# Mutating a minibinder against a DUF7693 protein

The target is a DUF7693 domain-containing protein from Methylobacterium.

Target sequence, possibly a single domain: MNDGDVLEIIRAAMAGSMKAGLVDGGSLPYDGIQAVRIGDWRIRVHLDAGSLDYIDGATAPDGRTWGYREVGGILRGMNAGERRAVQAWLDGVVPV

Starting binder: NKELEKQIEFLVKVFGSEKFLRRLHVRVYFRLEERGLGDIANALTYEKFIFLLAKYVKENGVSKKSSKELLAELVDPMASFVVKEMRQ

Folding the sequences together gives this model.
Amino acid sequence: MNDGDVLEIIRAAMAGSMKAGLVDGGSLPYDGIQAVRIGDWRIRVHLDAGSLDYIDGATAPDGRTWGYREVGGILRGMNAGERRAVQAWLDGVVPV
Amino acid sequence: NKELEKQIEFLVKVFGSEKFLRRLHVRVYFRLEERGLGDIANALTYEKFIFLLAKYVKENGVSKKSSKELLAELVDPMASFVVKEMRQ
Repeated sequence: MNDGDVLEIIRAAMAGSMKAGLVDGGSLPYDGIQAVRIGDWRIRVHLDAGSLDYIDGATAPDGRTWGYREVGGILRGMNAGERRAVQAWLDGVVPV
Repeated sequence: NKELEKQIEFLVKVFGSEKFLRRLHVRVYFRLEERGLGDIANALTYEKFIFLLAKYVKENGVSKKSSKELLAELVDPMASFVVKEMRQ
């Protein structure tokens, strides 16, 4: 699993193909990590000063887990417009 | 991957946390992209970055500054070092 795979999961959530929610009634920190459920995936996002900085890891529906060392976390392949769209989407994700 | 773990442990003692290492990796990646060096940036895996950063620290030392200051100051020298090392 790599950052391209994570990007496709996020794109599916943004398109409405998978439902997203903040895990365990959480909230997005100004600085830190929050798990986001997308369908049965769990994507751990790291925020720096309120902005998505990198992906810290991912957990598959079957429980397999990849950390930053495996995922790479940078979400390569996004232009500046898509990065803004991802941030706006993320800011609208509600607790579950 | 005992050698990667050893280098991460060394660098954590120097910089204080693995979070710093991840943040620096991300910033060096984007600095290489800004310089038009996308091919080098895309080849810069976290593992390769860790080994190169450890080499950089051993060769150059690190100023005793806050993590925030170091994160800002190391991006350009480290990007240049990455280019030098990966073009050999």

All structures and binding effects here are computed rather than measured, and may be mistaken.

## The charged contacts

Round 1 pairs R27S with Y46W. Binder Arg27 forms salt bridges with target Asp48 and Asp53, while binder Tyr46 rests against target Tyr68 and Arg69. The pair is predicted to be damaging. The variant cannot be placed reliably, so lost charge pairing and a bulkier ring both remain suspects.

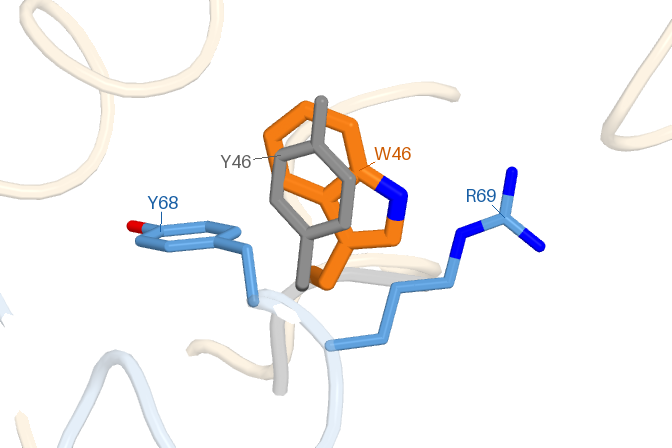
Y46W beside target Tyr68 and Arg69, with the old side chain gray, the new one orange and target residues blue. In every panel, a dashed line is a polar contact in that particular model; only those that persist from model to model count as bonds in the text.

Round 2 makes E5A and R23I, where binder Glu5 pairs with target Arg69 and binder Arg23 with target Asp48. Predicted binding is far weaker. Again no trustworthy pose emerges, though neither replacement could form a salt bridge.

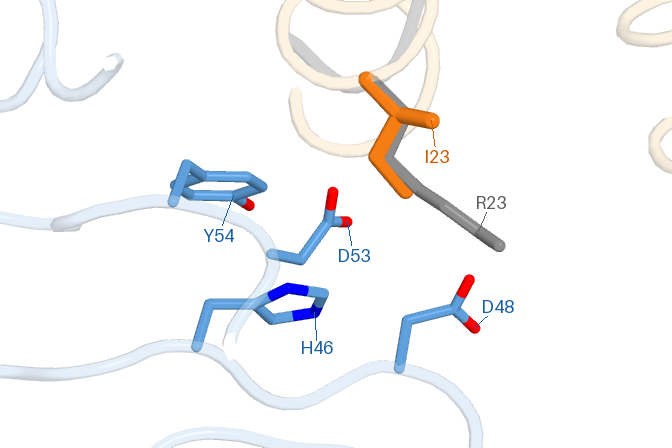
R23I laid onto the earlier design's pose, near target His46, Asp48, Asp53 and Tyr54.

In round 3, K19E reverses a charge on the binder's second helix, where Lys19 hydrogen-bonds to and leans on target His46. The mutation is predicted to be advantageous and enters the template, the best design so far. Glu19 keeps the hydrogen bond, binder Arg23 takes over the packing, and binder Arg27 loses target Asp53. These contacts hardly explain the gain; perhaps an acid offsets the helix's many positive charges.

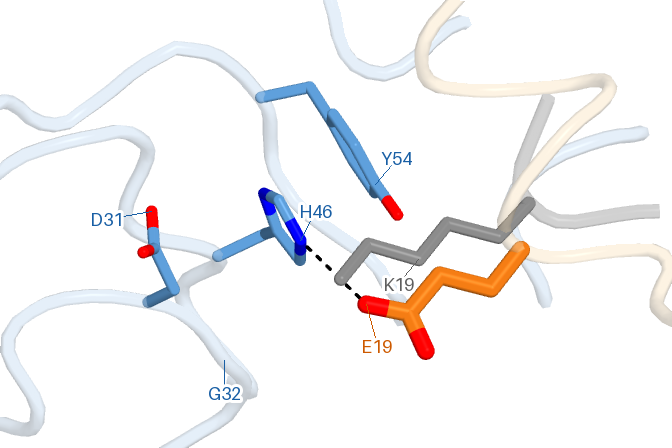
K19E with target Asp31, Gly32, His46 and Tyr54.

## The helix face over Tyr54 and Tyr68

Round 4 combines R23K and V26I. Binder Arg23 engages target His46 and Asp48, and binder Val26 nestles among target Asp53, Tyr54, Tyr68 and Ile74. The result is a predicted loss. Lys23 keeps only His46, Ile26 keeps only Tyr54, and binder Tyr29 and Phe30 slip off target Ile74. The larger isoleucine may prop the helix away, although the lost salt bridge could also contribute.

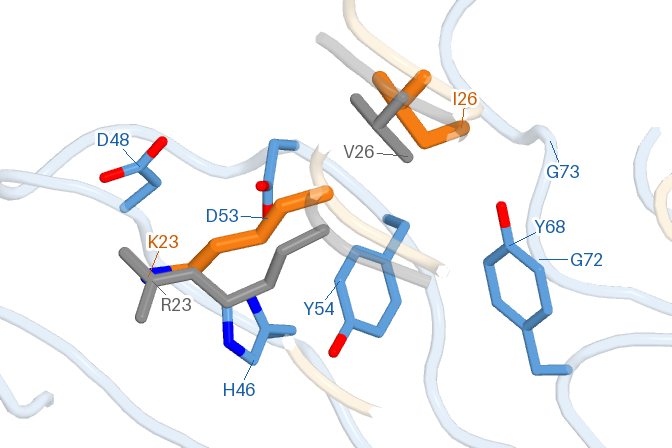
V26I and R23K amid target His46, Asp48, Asp53, Tyr54, Tyr68, Gly72 and Gly73.

Round 5 tries V26T at the same valine, along with R22K. Binder Arg22 lies across target Tyr54 and Tyr68 and pairs with Asp56. Predicted binding is stronger, and both mutations join the template. Lys22 preserves the arginine's contacts, Thr26 touches Asp53 and hydrogen-bonds to Tyr68, and binder His25 gains a hydrogen bond to target Arg76. A valine-sized residue with a hydroxyl plausibly suits this partly polar spot, but the two mutations share the credit.

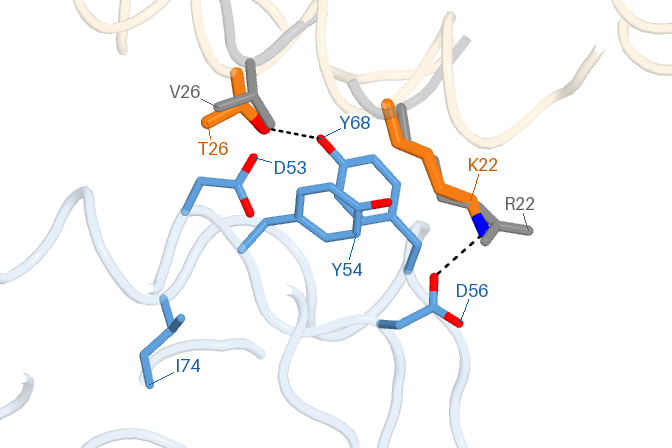
R22K and V26T against target Asp53, Tyr54, Asp56, Tyr68 and Ile74.

Round 6 introduces H25N and Y29Q. Binder His25 packs against target Tyr68 and hydrogen-bonds to it and to Arg76, which also supports binder Tyr29. A large predicted loss follows. Asn25 retains only the Tyr68 hydrogen bond, Gln29 merely grazes Arg76, and binder Glu33 loses a salt bridge to target Arg83. Flexible amides probably cannot replace the flat surfaces of the rings.

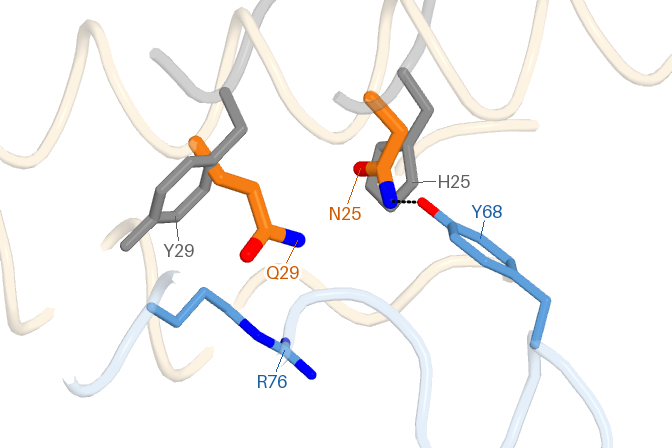
H25N and Y29Q beside target Tyr68 and Arg76.

## A binder loop and the acidic patch

Round 7 makes S63K in a binder loop with no lasting target contact. It is predicted to be tolerated, with no real change, and the template stands. Lys63 finds no partner either. The bond from binder His25 to target Arg76 disappears, suggesting that it is fragile and contributes little.

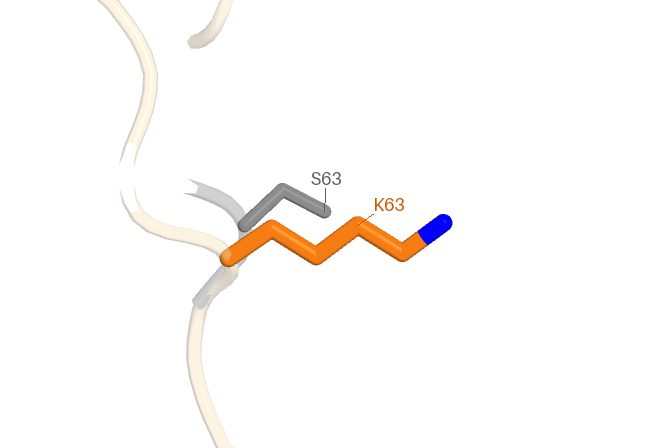
S63K, with no target residue close enough to draw.

In round 8, R27N replaces the binder arginine paired with target Asp48. Predicted binding falls sharply. Asn27 makes no steady contact, and binder His25 loses its packing on target Tyr68 and its bond to Arg76. Asparagine seemingly lacks both the reach and the charge to hold this part of the helix down.

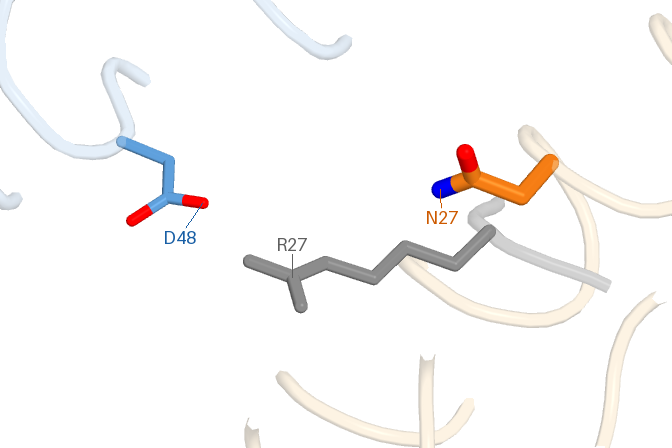
R27N near target Asp48.

Round 9 tests R27Y at that salt bridge, together with I8E, where binder Ile8 brushes target Arg69. This is predicted to be very damaging. Tyr27 hydrogen-bonds to target Asp48, while Glu8 finds no stable partner. A neutral hydrogen bond is probably a poor substitute for the charge pair, though I8E may add to the loss.

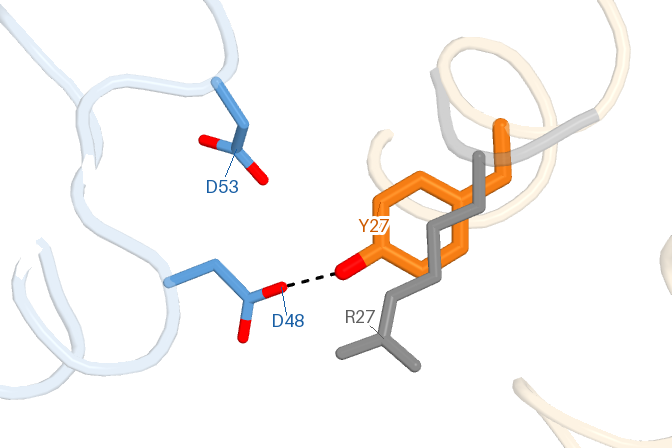
R27Y with target Asp48 and Asp53.

## Around Arg76 and His46

In round 10, Y29F removes the hydroxyl from the binder ring lying on target Arg76. Predicted binding is essentially unchanged, so the template keeps tyrosine. Phe29 packs on the same arginine, implying that the ring does the work.

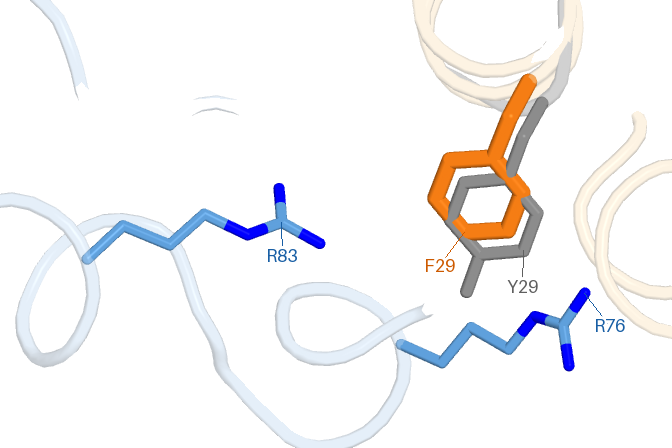
Y29F beside target Arg76 and Arg83.

Round 11 takes R23I alone, changing the binder arginine that covers target His46 and pairs with Asp48. The outcome is a predicted loss. Ile23 still touches His46 but gives up the salt bridge, so hydrophobic contact alone appears insufficient beside these acids.

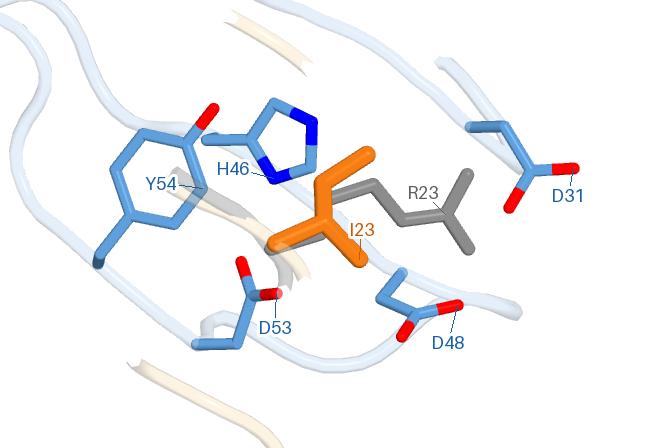
R23I among target Asp31, His46, Asp48, Asp53 and Tyr54.

Round 12 combines E19Q and K22R. Binder Glu19 hydrogen-bonds to and packs against target His46, while binder Lys22 contacts target Tyr54, Asp56 and Tyr68. Predicted binding is much weaker. Gln19 keeps the hydrogen bond without the packing and Arg22 keeps the lysine's partners, but binder Thr26 loses its bond to Tyr68. The missing negative charge or the bulkier arginine could be responsible.

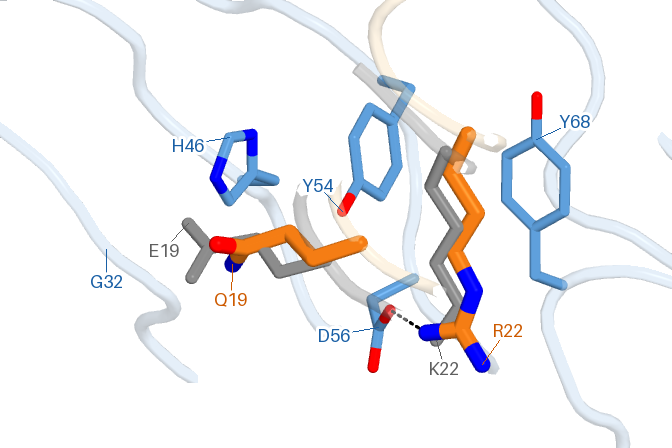
K22R and E19Q with target Gly32, His46, Tyr54, Asp56 and Tyr68.

Round 13 brings R23K together with H25F. Binder Arg23 contacts target His46 and Asp48, and binder His25 hydrogen-bonds to target Tyr68 and Arg76. The pair is predicted to be advantageous and is carried into the template. Lys23 packs against His46 and Asp48 and forms a salt bridge with target Asp31. Phe25 settles on target Ile74, joined by binder Thr26 and Tyr29, and binder Glu18 pairs with target Arg69. Covering Ile74 may outweigh the lost hydrogen bonds, including that of Thr26. Neither mutation is isolated, and R23K also featured in round 4's predicted loss, so context may matter.

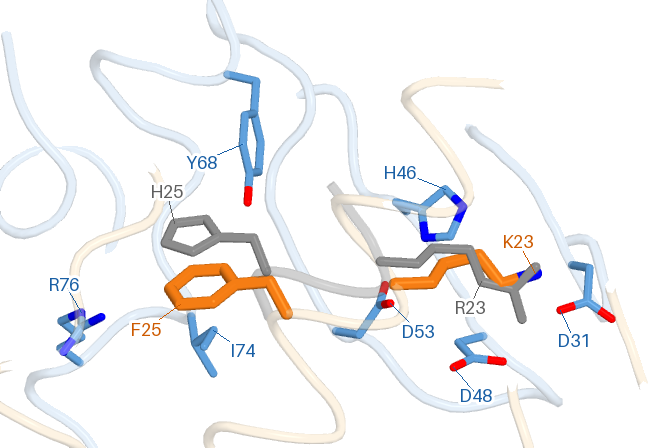
R23K and H25F among target Asp31, His46, Asp48, Asp53, Tyr68, Ile74 and Arg76.

## The flanks at Arg69 and Arg83

Round 14 makes L4F and L44F. Binder Leu4 skims target Arg69, and binder Leu44 makes a backbone hydrogen bond with target Arg76. The pair is predicted to be tolerated without a gain and is not kept. Phe4 now packs on Arg69, to no evident benefit. The bond at position 44 survives, as one might expect for a main-chain contact.

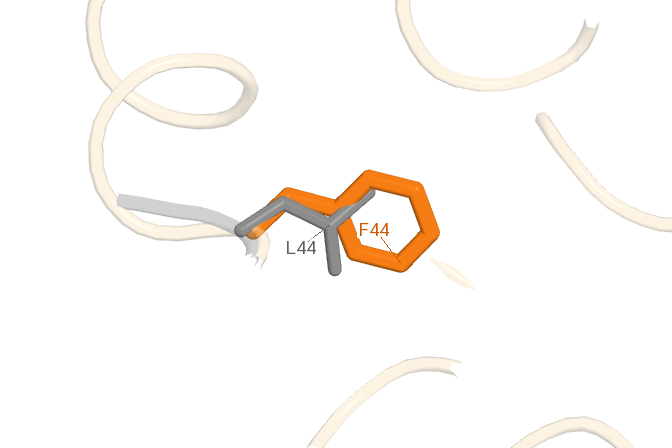
L44F, with no target residue near enough to show.

Round 15 applies E5I and E19D to the binder glutamates that engage target Arg69 and His46, respectively. Together they give a large predicted loss. Ile5 scarcely reaches Arg69, Asp19 leaves His46 and just brushes target Tyr54, and binder Lys23 loses target Asp31. Aspartate seems too short despite keeping the charge, though the missing salt bridge at position 5 may matter as much.

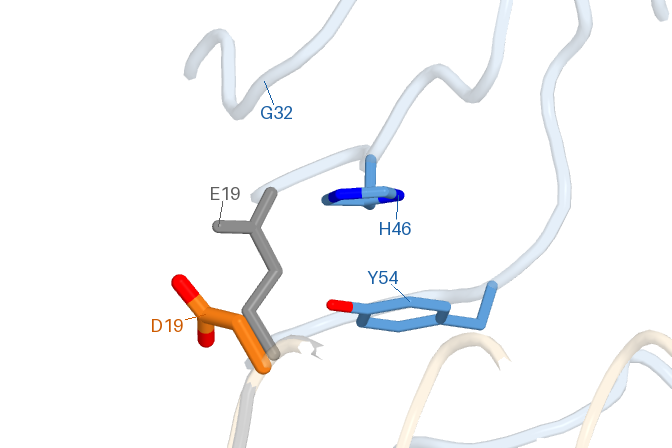
E19D near target Gly32, His46 and Tyr54.

Round 16 pairs I8L with F30H. Binder Ile8 lightly touches target Arg69, while binder Phe30 lies against target Ile74 and Arg83. Predicted binding is weaker. Leu8 remains marginal, His30 makes only glancing contact with Arg83, and binder Phe25 and Thr26 come off Ile74. The more polar ring probably unsettles the hydrophobic cluster, although I8L cannot be excluded.

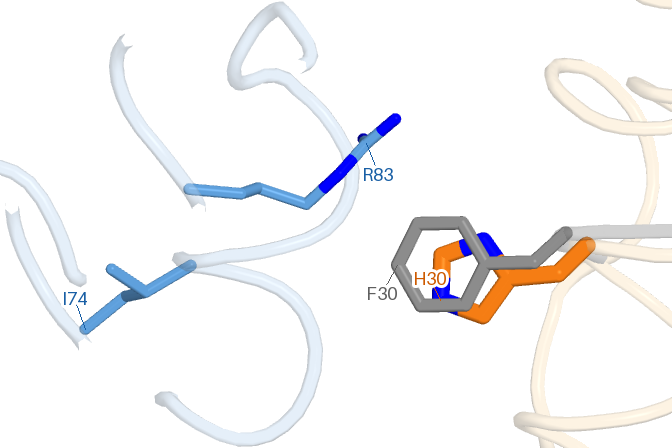
F30H beside target Ile74 and Arg83.

## The resulting complex

The best design overall is the round 13 template, carrying K19E, R22K, R23K, H25F and V26T. Its predicted binding is far stronger than the starting binder's, and its interface is modelled with confidence.

Final binder: NKELEKQIEFLVKVFGSEEFLKKLFTRVYFRLEERGLGDIANALTYEKFIFLLAKYVKENGVSKKSSKELLAELVDPMASFVVKEMRQ

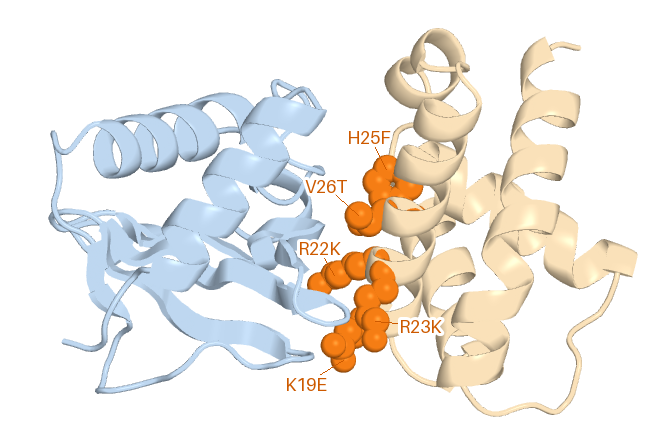
The whole final complex, with the target pale blue, the binder pale orange and side chains that differ from the start as orange spheres.

## What this target wants

The predictions favor a binder whose second helix sets long, positive side chains against the target's acids: Lys22 at Asp56, Lys23 at Asp31 and Arg27 at Asp48. The evidence for charge is clearest at positions 23 and 27, where single neutral replacements weaken predicted binding. Binder position 19 does best with glutamate reaching target His46.

Further along, the predictions favor aromatic rings at binder positions 25, 29 and 30, gathered around target Ile74 and extending to Arg76 and Arg83, with a compact threonine at 26. Tyrosine and phenylalanine serve about equally at 29. On the flanks, binder Glu5 and Glu18 pair with target Arg69, binder Tyr46 rests on target Tyr68, and backbone hydrogen bonds link binder Ala41, Asn42 and Leu44 to target Arg76.

The main thing to avoid is neutralizing the salt bridges. Paired mutations also caution against shortening or neutralizing binder Glu19, enlarging position 26, and putting small polar residues in the aromatic cluster. The changes tried at binder positions 4, 44 and 63 bring no predicted benefit.